Q: A phenylalanine on a helix stands out in this largely strand-built site on RecO, a DNA repair protein from Actinomycetota.

The target sequence is: MLGSRPFGEADRIVMLFTRERGRVDAVVRGVRRTTSRWGGRLEPFNVADLVLYRGRSLHTVTSAQLVAGFPGLRARRESVAAAALVCEAAATLFPMEEAHERVFNLLGHALAQADAGFAGRAVEAPLVVGALVKLLHEAGYLPVLDRCVACGAGRVALAFSAARGGLLCEQCAGESVPISSRAIEILCSAVQCPLVELRSQLPTPAAAEALRHLHGLYQYHTGSRLRSLAFARS

The starting minibinder, 71 residues long, is: RFGEERVRAIVLRPIEFDNADELRQFLINHFRDTAQELLDKLESGEITEDEYREYYAEARENFIEFYEAVR

Modelled complex:
């Protein structure tokens, strides 16, 4: 029965991040019907145990059992914004069908923290800064934050360079994008602290500044914008 | 069961297409990437020439199934 009928308007292709296979695209038949057999189990940000019928090119979901629905996440606009940002970043940084269990776990932890809730706007949340910098770290793009990336000196940093991958001191800054000392402190904390600790930190404009720099680094390496930022900023 | 695999997944998002042509292009790209992966495995010795022909035929059938189903 699989794949023998027209691709209907109730059908969808869903992007998944799987523990076992990394990023996977799969067909879901009839997911948009009002009497869908899936019962909302395949809505964004859900964790589900799936059976995939493996196509050599495109997979099909044949069954799903909900593992986590994150009701707190769904009830709060800023938690949805955080989840969308983090999921989009993961999908773009890790686009291949290959296992990345640490990334899968990081993404699950980030969703669980968004579900538990955090104060203020997603774009000012240390939790969001932390999730993004940790994803960049897993992708091999951790910024240099403890010295000037150009000359190695430990003097006060004034700028951040996505292309060079880190902080620049006053002598190397040139025309690079300025960064405040508070945003540097936020980035350092975001690298060092577990997500559960970052969730309890207060929202701040310095986190938004840090996020802008991390977004620049993300764009440099992926060639893509985080489209979810439009929703998060609105 | 042949072709079935159990996975734990986070649902990221639906993939949206503005029109049938975008969906067709998505399917073409997916098949091209699969075909290239199979060729790489043949060249590295991970699969035999017979396996390559079989897997390529399966990939082609999977692609045609969905591609011809687009309205």
């Amino acid at each position: 029965m699989l794949g023998s009928r027209p691709f209907g308007e109730a059908d969808r292709i869903v992007m998944l991040f799987t523990r076992e296979r990394g990023r996977v695209d799969a067909v879901v038949r009839g997911v948009r019907r009002t009497t869908s057999r899936w019962g909302g189990r395949l809505e964004p940000f859900n964790v589900a145990d799936l059976v995939l019928y493996r196509g050599r090119s495109l997979h099909t979901v044949t069954s799903a059992q909900l593992v986590a629905g994150f009701p707190g996440l769904r009830a709060r606009r800023e938690s949805v914004a955080a989840a969308a940002l983090v999921c989009e970043a993961a999908a773009t940084l890790f686009p291949m069908e290959e296992a990345h269990e640490r990334v899968f776990n990081l993404l699950g932890h980030a969703l669980a923290q968004a579900d538990a809730g955090f104060a203020g706007r997603a774009v000012e949340a240390p939790l969001v800064v932390g999730a993004l910098v940790k994803l960049l770290h897993e992708a091999g793009y951790l910024p240099v934050l403890d010295r000037c990336v150009a000359c190695g000196a430990g003097r006060v940093a004034l700028a951040f360079s996505a292309a060079r991958g880190g902080l620049l001191c006053e002598q190397c800054a040139g025309e690079s994008v300025p960064i405040s000392s508070r945003a540097i402190e936020i980035l350092c904390s975001a690298v060092q602290c577990p997500l559960v600790e970052l969730r309890s930190q207060l929202p701040t404009p310095a986190a938004a500044e840090a996020l802008r720099h991390l977004h620049g680094l993300y764009q440099y390496h992926t060639g893509s914008r985080l489209r979810s930022l439009a929703f998060a900023r609105s | 069961r042949f072709g079935e695999e159990r996975v734990r997944a986070i649902v990221l998002r639906p993939i949206e297409f503005d029109n049938a042509d975008e969906l067709r292009q998505f399917l073409i790209n997916h098949f091209r990437d699969t075909a290239q992966e199979l060729l790489d495995k043949l060249e590295s010795g991970e699969i035999t020439e017979d396996e390559y022909r079989e897997y390529y035929a399966e990939a082609r059938e999977n692609f045609i199934e969905f591609y011809e189903a687009v309205r």

How do they meet?

A: The binder's strand pairs with target strands and reaches that phenylalanine, F104, while its two helices lie against the target loop around R56. These structures, and every change in binding, are computed by a model rather than measured.

Q: In the binder, I15 touches target I13, M15 and D25, and E65 hydrogen-bonds to the backbone of target G3. Suppose I15→V and E65→R are introduced. What happens to binding?

A: It is predicted to weaken, so the start remains the current lead. V15 trades target D25 for V14, R65 sits near target R29, and binder N62 loses its hydrogen bonds to the target loop. Charge repulsion and a looser loop could both contribute.

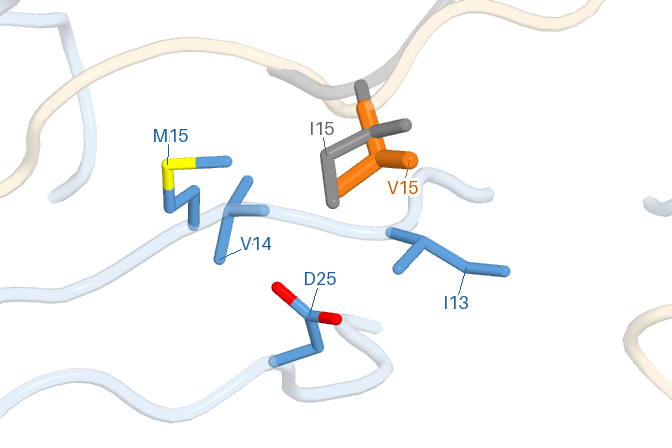
I15→V beside target I13, V14, M15 and D25, with the old side chain gray, the new one orange and target residues blue. Each close-up shows one of several predicted models, with close polar atoms joined by dashes; only those that persist from model to model count as bonds in the text.

Q: Binder R8 forms a salt bridge with target D49, and A9 nestles against target L16, T18 and L50. What happens when the binder carries R8→S and A9→W?

A: Predicted binding deteriorates sharply, and both are dropped. No reliable placement of the binder emerges, so crowding by tryptophan and loss of the bridge are only plausible explanations.

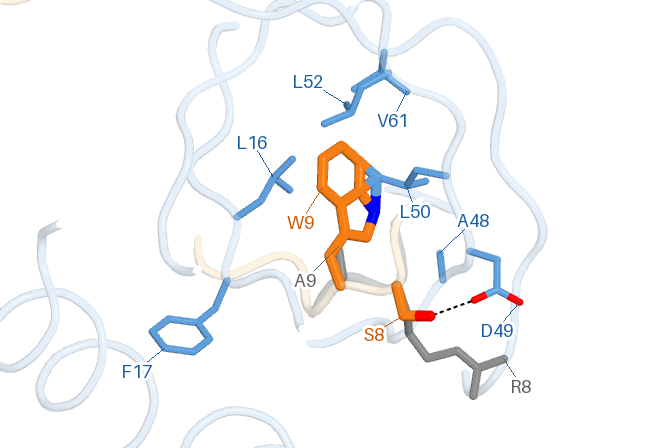
A9→W and R8→S with target L16, A48, D49 and L50.

Q: Binder I10 touches target F104, L107 and L111, F26 touches target I13 and D25, and binder L42 has no consistent partner. Are I10→V, F26→W and L42→Y bad news?

A: No, the prediction is good news, and this becomes the current lead. V10 gives up target L107, W26 adds target L58, and binder E37 reaches target M96. The larger ring may fill space better, though no substitution is isolated.

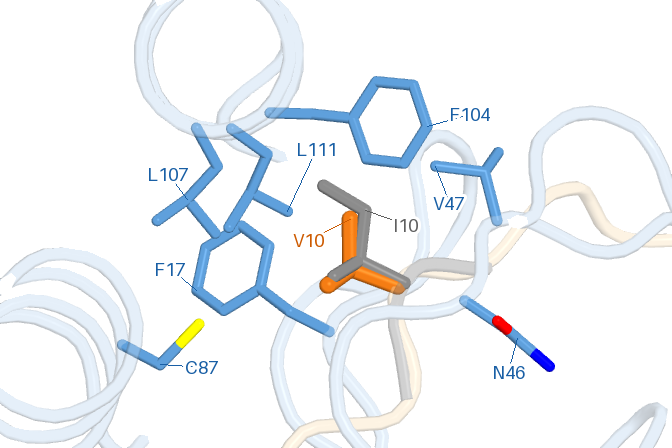
I10→V with target F17, F104, L107 and L111.

Q: Binder R8 pairs with target D49, L12 and R13 lie along target M15, and F66 meets target V27 and L58. Is the variant with R8→L, L12→Q, R13→K and F66→Y a poorer binder than the current lead?

A: Yes, it is predicted to be poorer, and is set aside. Y66 gains a hydrogen bond to target T60, but L8 cannot make the salt bridge, and polar Q12 loses target F17 and R23. Those losses probably outweigh the gain.

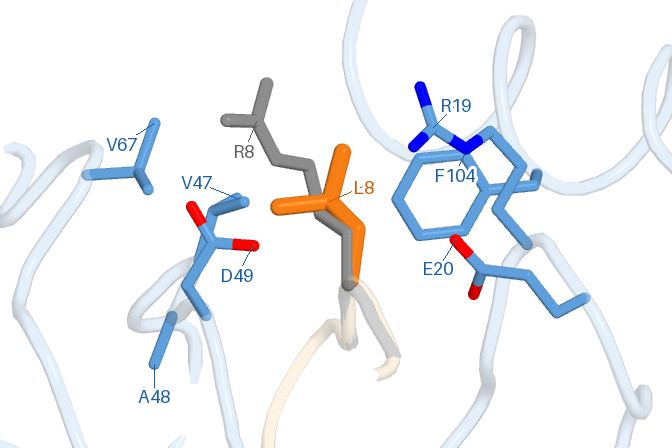
R8→L with target R19, V47, D49 and F104.

Q: Binder V10 touches target F104 and L111, P14 touches target R12, W26 covers target I13, D25 and L58, and N62 bonds to the target backbone at S57 and L58. What would V10→I, P14→V, W26→Y and N62→D do?

A: Little change is predicted, so the current lead stays. V14 adds target E43 and P44, while Y26 loses target L58 and D62 bonds to the backbone of target R56 instead. Gains and losses may cancel.

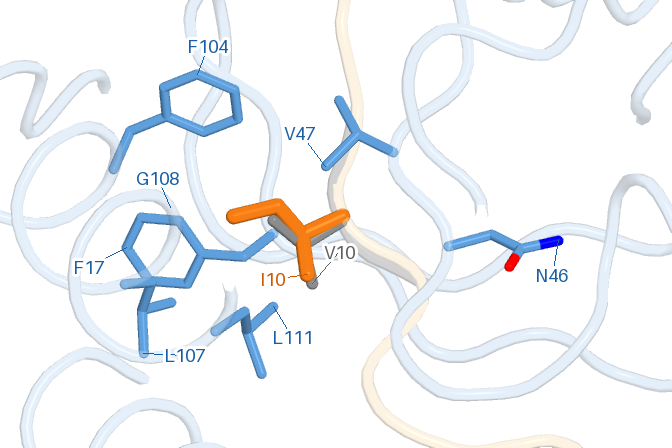
V10→I with target F17, F104, L107 and L111.

Q: Binder L23 touches target F7, A69 makes a backbone hydrogen bond with that same residue, and N62 holds the target loop. How does binding respond to L23→F, N62→W and A69→V?

A: It deteriorates greatly in the model, and none is kept. W62 rests on target Y53 and G55 without the loop hydrogen bonds, V69 loses its backbone bond, and binder H30 loses its bond to target D25. The added bulk seems to disrupt polar contacts.

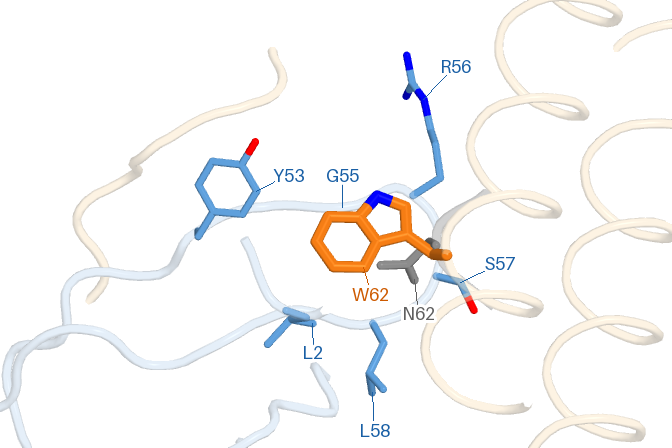
N62→W with target Y53, G55, S57 and L58.

Q: Binder R8 bridges to target D49, and E16 only grazes target R32. Are R8→K and E16→D bad news?

A: Neither good nor bad, by prediction, so the current lead stands. K8 keeps the bridge and D16 forms one with target R12. Both retain their charge, which may explain the tolerance.

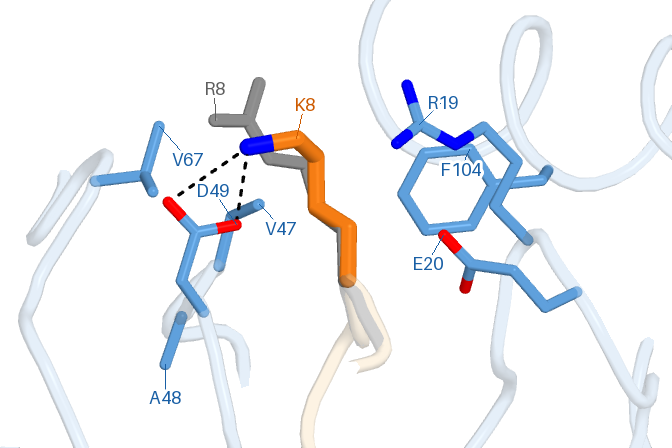
R8→K with target R19, E20, D49 and F104.

Q: Binder A9 sits against target L16, T18 and L50, E16 skims target R32, F17 touches target I13, and F66 meets target V27 and L58. Do A9→F, E16→R, F17→Y and F66→Y make a poorer binder?

A: Yes, a far poorer one is predicted, and it is dropped. The model cannot place it with confidence, leaving no contacts to interpret. Both rounds with an aromatic at position 9 end this way, suggesting too little room, though each includes other substitutions.

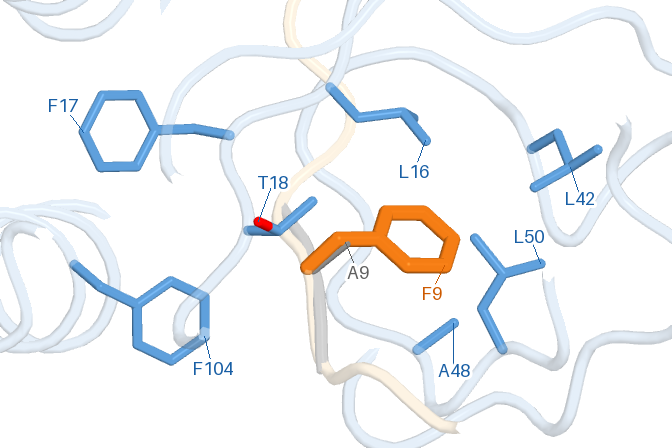
A9→F with target L16, T18, A48 and L50.

Q: Binder G3 pairs with the backbone of target R54, R8 has its salt bridge, and V11 touches target L16, L42, E43 and P44. Suppose G3→I, R8→M and V11→W go in. What follows?

A: Binding is expected to weaken, leaving the current lead in place. W11 adds target V14 and V28, but I3 loses the backbone bond and M8 the bridge. Extra packing apparently fails to compensate.

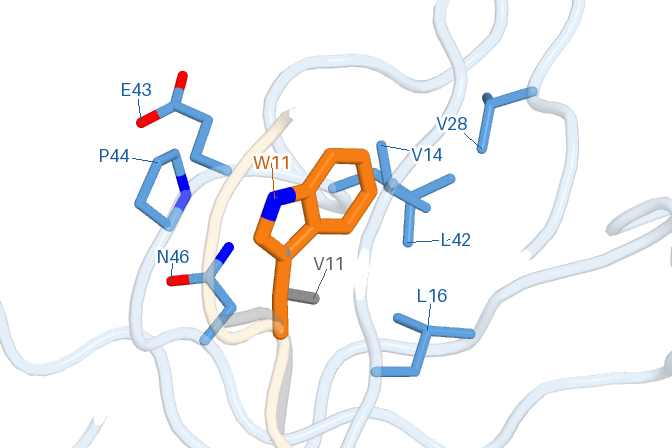
V11→W with target V14, L16, V28, L42 and P44.

Q: Binder P14 touches target R12, and E46 has no lasting target contact. What happens with P14→V and E46→K?

A: Predicted binding improves, and both enter the current lead. Binder V14 again adds target E43 and P44, while K46 merely brushes target E98. Valine suits a strand better than proline and may be responsible, although it brings no net gain alongside its earlier companions.

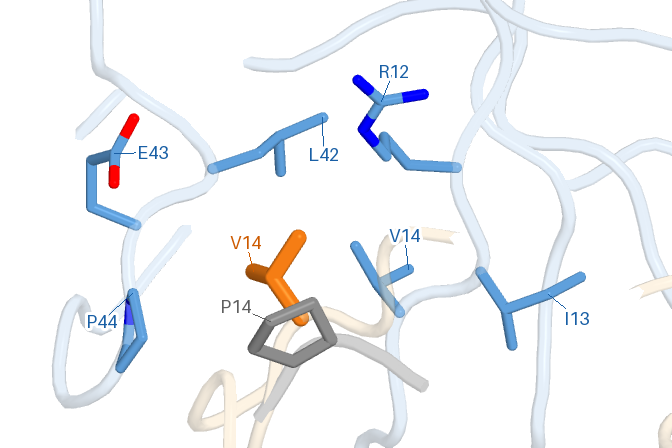
P14→V with target R12, E43 and P44.

Q: Binder R6 leans on target V51, and E37 on target M96. Are R6→N and E37→D bad news?

A: No, they are predicted to be neutral, and are not carried forward. N6 makes only glancing contacts, while D37 still reaches target M96. The longer side chains seem dispensable.

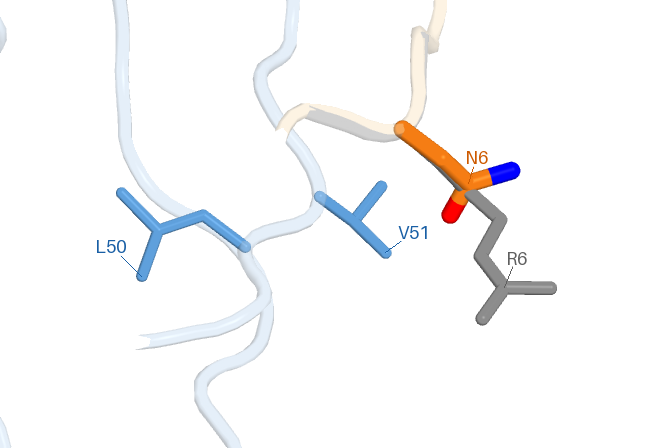
R6→N with target L50 and V51.

Q: Binder I15 touches target I13 and M15, L23 touches target F7, L38 has no regular partner, and F66 meets target F7, V27 and L58. Is a variant with I15→F, L23→M, L38→Y and F66→H poorer?

A: No, it is predicted to bind better and becomes the current lead. F15 keeps the same partners, M23 shifts to target D11, H66 retains target V27 and L58, and Y38 reaches target R56. Binder L12 also adds target R23 and A91. Tyrosine against arginine is often favorable, but the credit belongs to the group.

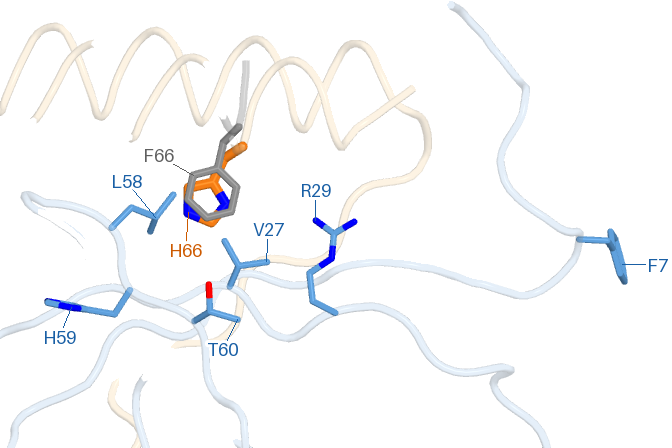
F66→H with target F7, V27 and L58.

Q: Binder V11 touches target L16 among others, F15 and W26 share target I13, and E58 forms a salt bridge with target R56. What would V11→T, F15→D, W26→V and E58→K do?

A: Modelled binding would weaken greatly, so none is retained. T11 loses target L16, D15 keeps only its backbone bond, V26 hardly reaches target I13, and K58 loses the bridge. Stripping hydrophobic cover and reversing a charge probably both hurt.

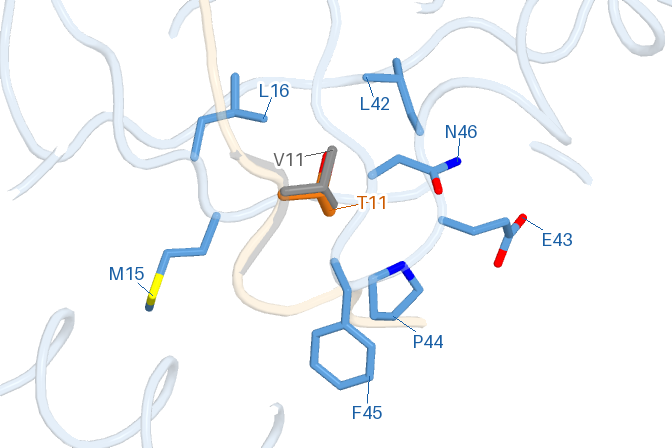
V11→T with target L16, L42, E43 and P44.

Q: Binder R1 hydrogen-bonds to target Y53, E4 touches target V51, and V11 lies by target L16 and P44. What happens when the binder carries R1→N, E4→M and V11→L?

A: Predicted binding stays level, and the current lead is unchanged. N1 loses the bond, M4 adds target Y53 and T62, and L11 keeps target L16 while trading P44 for V14 and N46. Leucine seems an adequate hydrophobic stand-in.

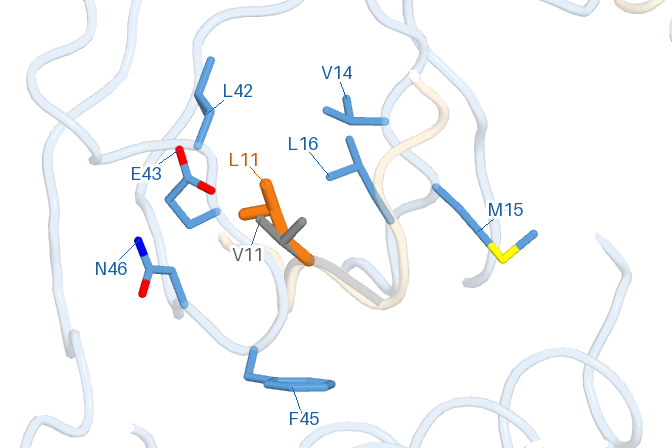
V11→L with target V14, L16, L42 and N46.

Q: Binder E5 forms salt bridges with target R21 and R54, R13 lies along target M15, and F15 covers target I13 and M15. Are E5→A, R13→K and F15→Y bad news?

A: Neither good nor bad in the model, so the current lead holds. A5 loses the bridges, but all three keep their backbone pairing, which may matter more here.

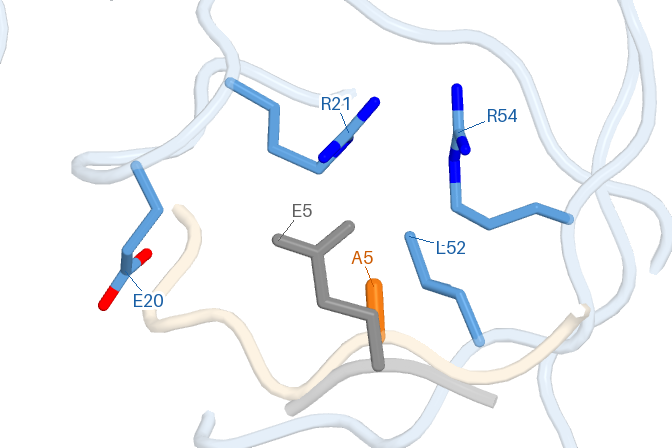
E5→A with target R21, L52 and R54.

Q: Binder F2 lies along target R54 to R56, F15 covers target I13 and M15, T34 touches target S57, and E58 bridges to target R56. Do F2→I, F15→I, T34→S and E58→H give a poorer binder?

A: No, an equivalent one is predicted, and it is not adopted. I2 and S34 make only faint contact, I15 keeps the same partners, and H58 touches target R56 without a bridge. Position 15 apparently needs no ring, but the contacts do not explain why the other losses cost so little.

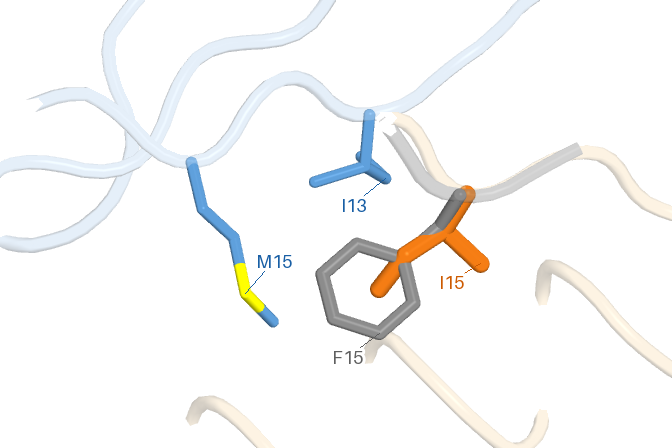
F15→I with target I13 and M15.

Q: Which design is best overall?

A: The one combining I10→V, F26→W and L42→Y, then P14→V and E46→K, then I15→F, L23→M, L38→Y and F66→H. It is predicted to bind far better than the start, with a confidently modelled interface.

Its sequence is: RFGEERVRAVVLRVFEFDNADEMRQWLINHFRDTAQEYLDKYESGKITEDEYREYYAEARENFIEHYEAVR

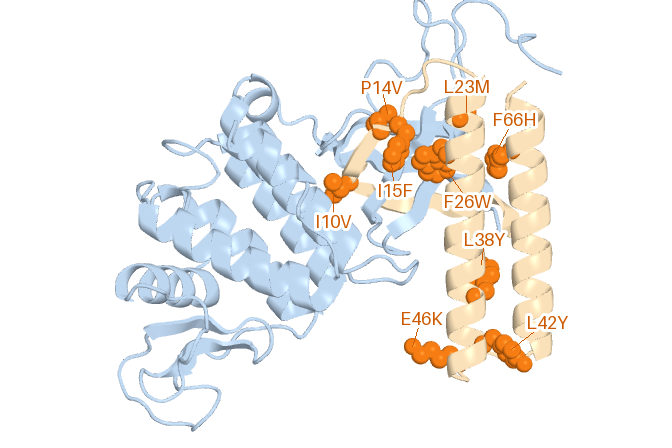
The whole final complex, with the target pale blue, the binder pale orange and side chains that differ from the start as orange spheres.

Q: What does this target want from a binder?

A: The predictions favor a strand paired through its backbone across binder positions 3 to 15. Side-chain preferences are inferences, since the substitutions come in groups. They point to arginine or lysine at 8 for target D49, a small residue at 9, aliphatic residues at 10 to 12, valine at 14, and isoleucine or an aromatic at 15.

On the binder's helices, they favor an aromatic at 26 over target I13, tyrosine at 38 beside target R56, and a compact hydrogen-bonding residue at 62 for the target loop. They disfavor designs with bulky rings at 9 or 62, an uncharged residue at 8, polar replacements at 11 or 12, aspartate at 15, or positive charges at 58 and 65, near the target's arginines.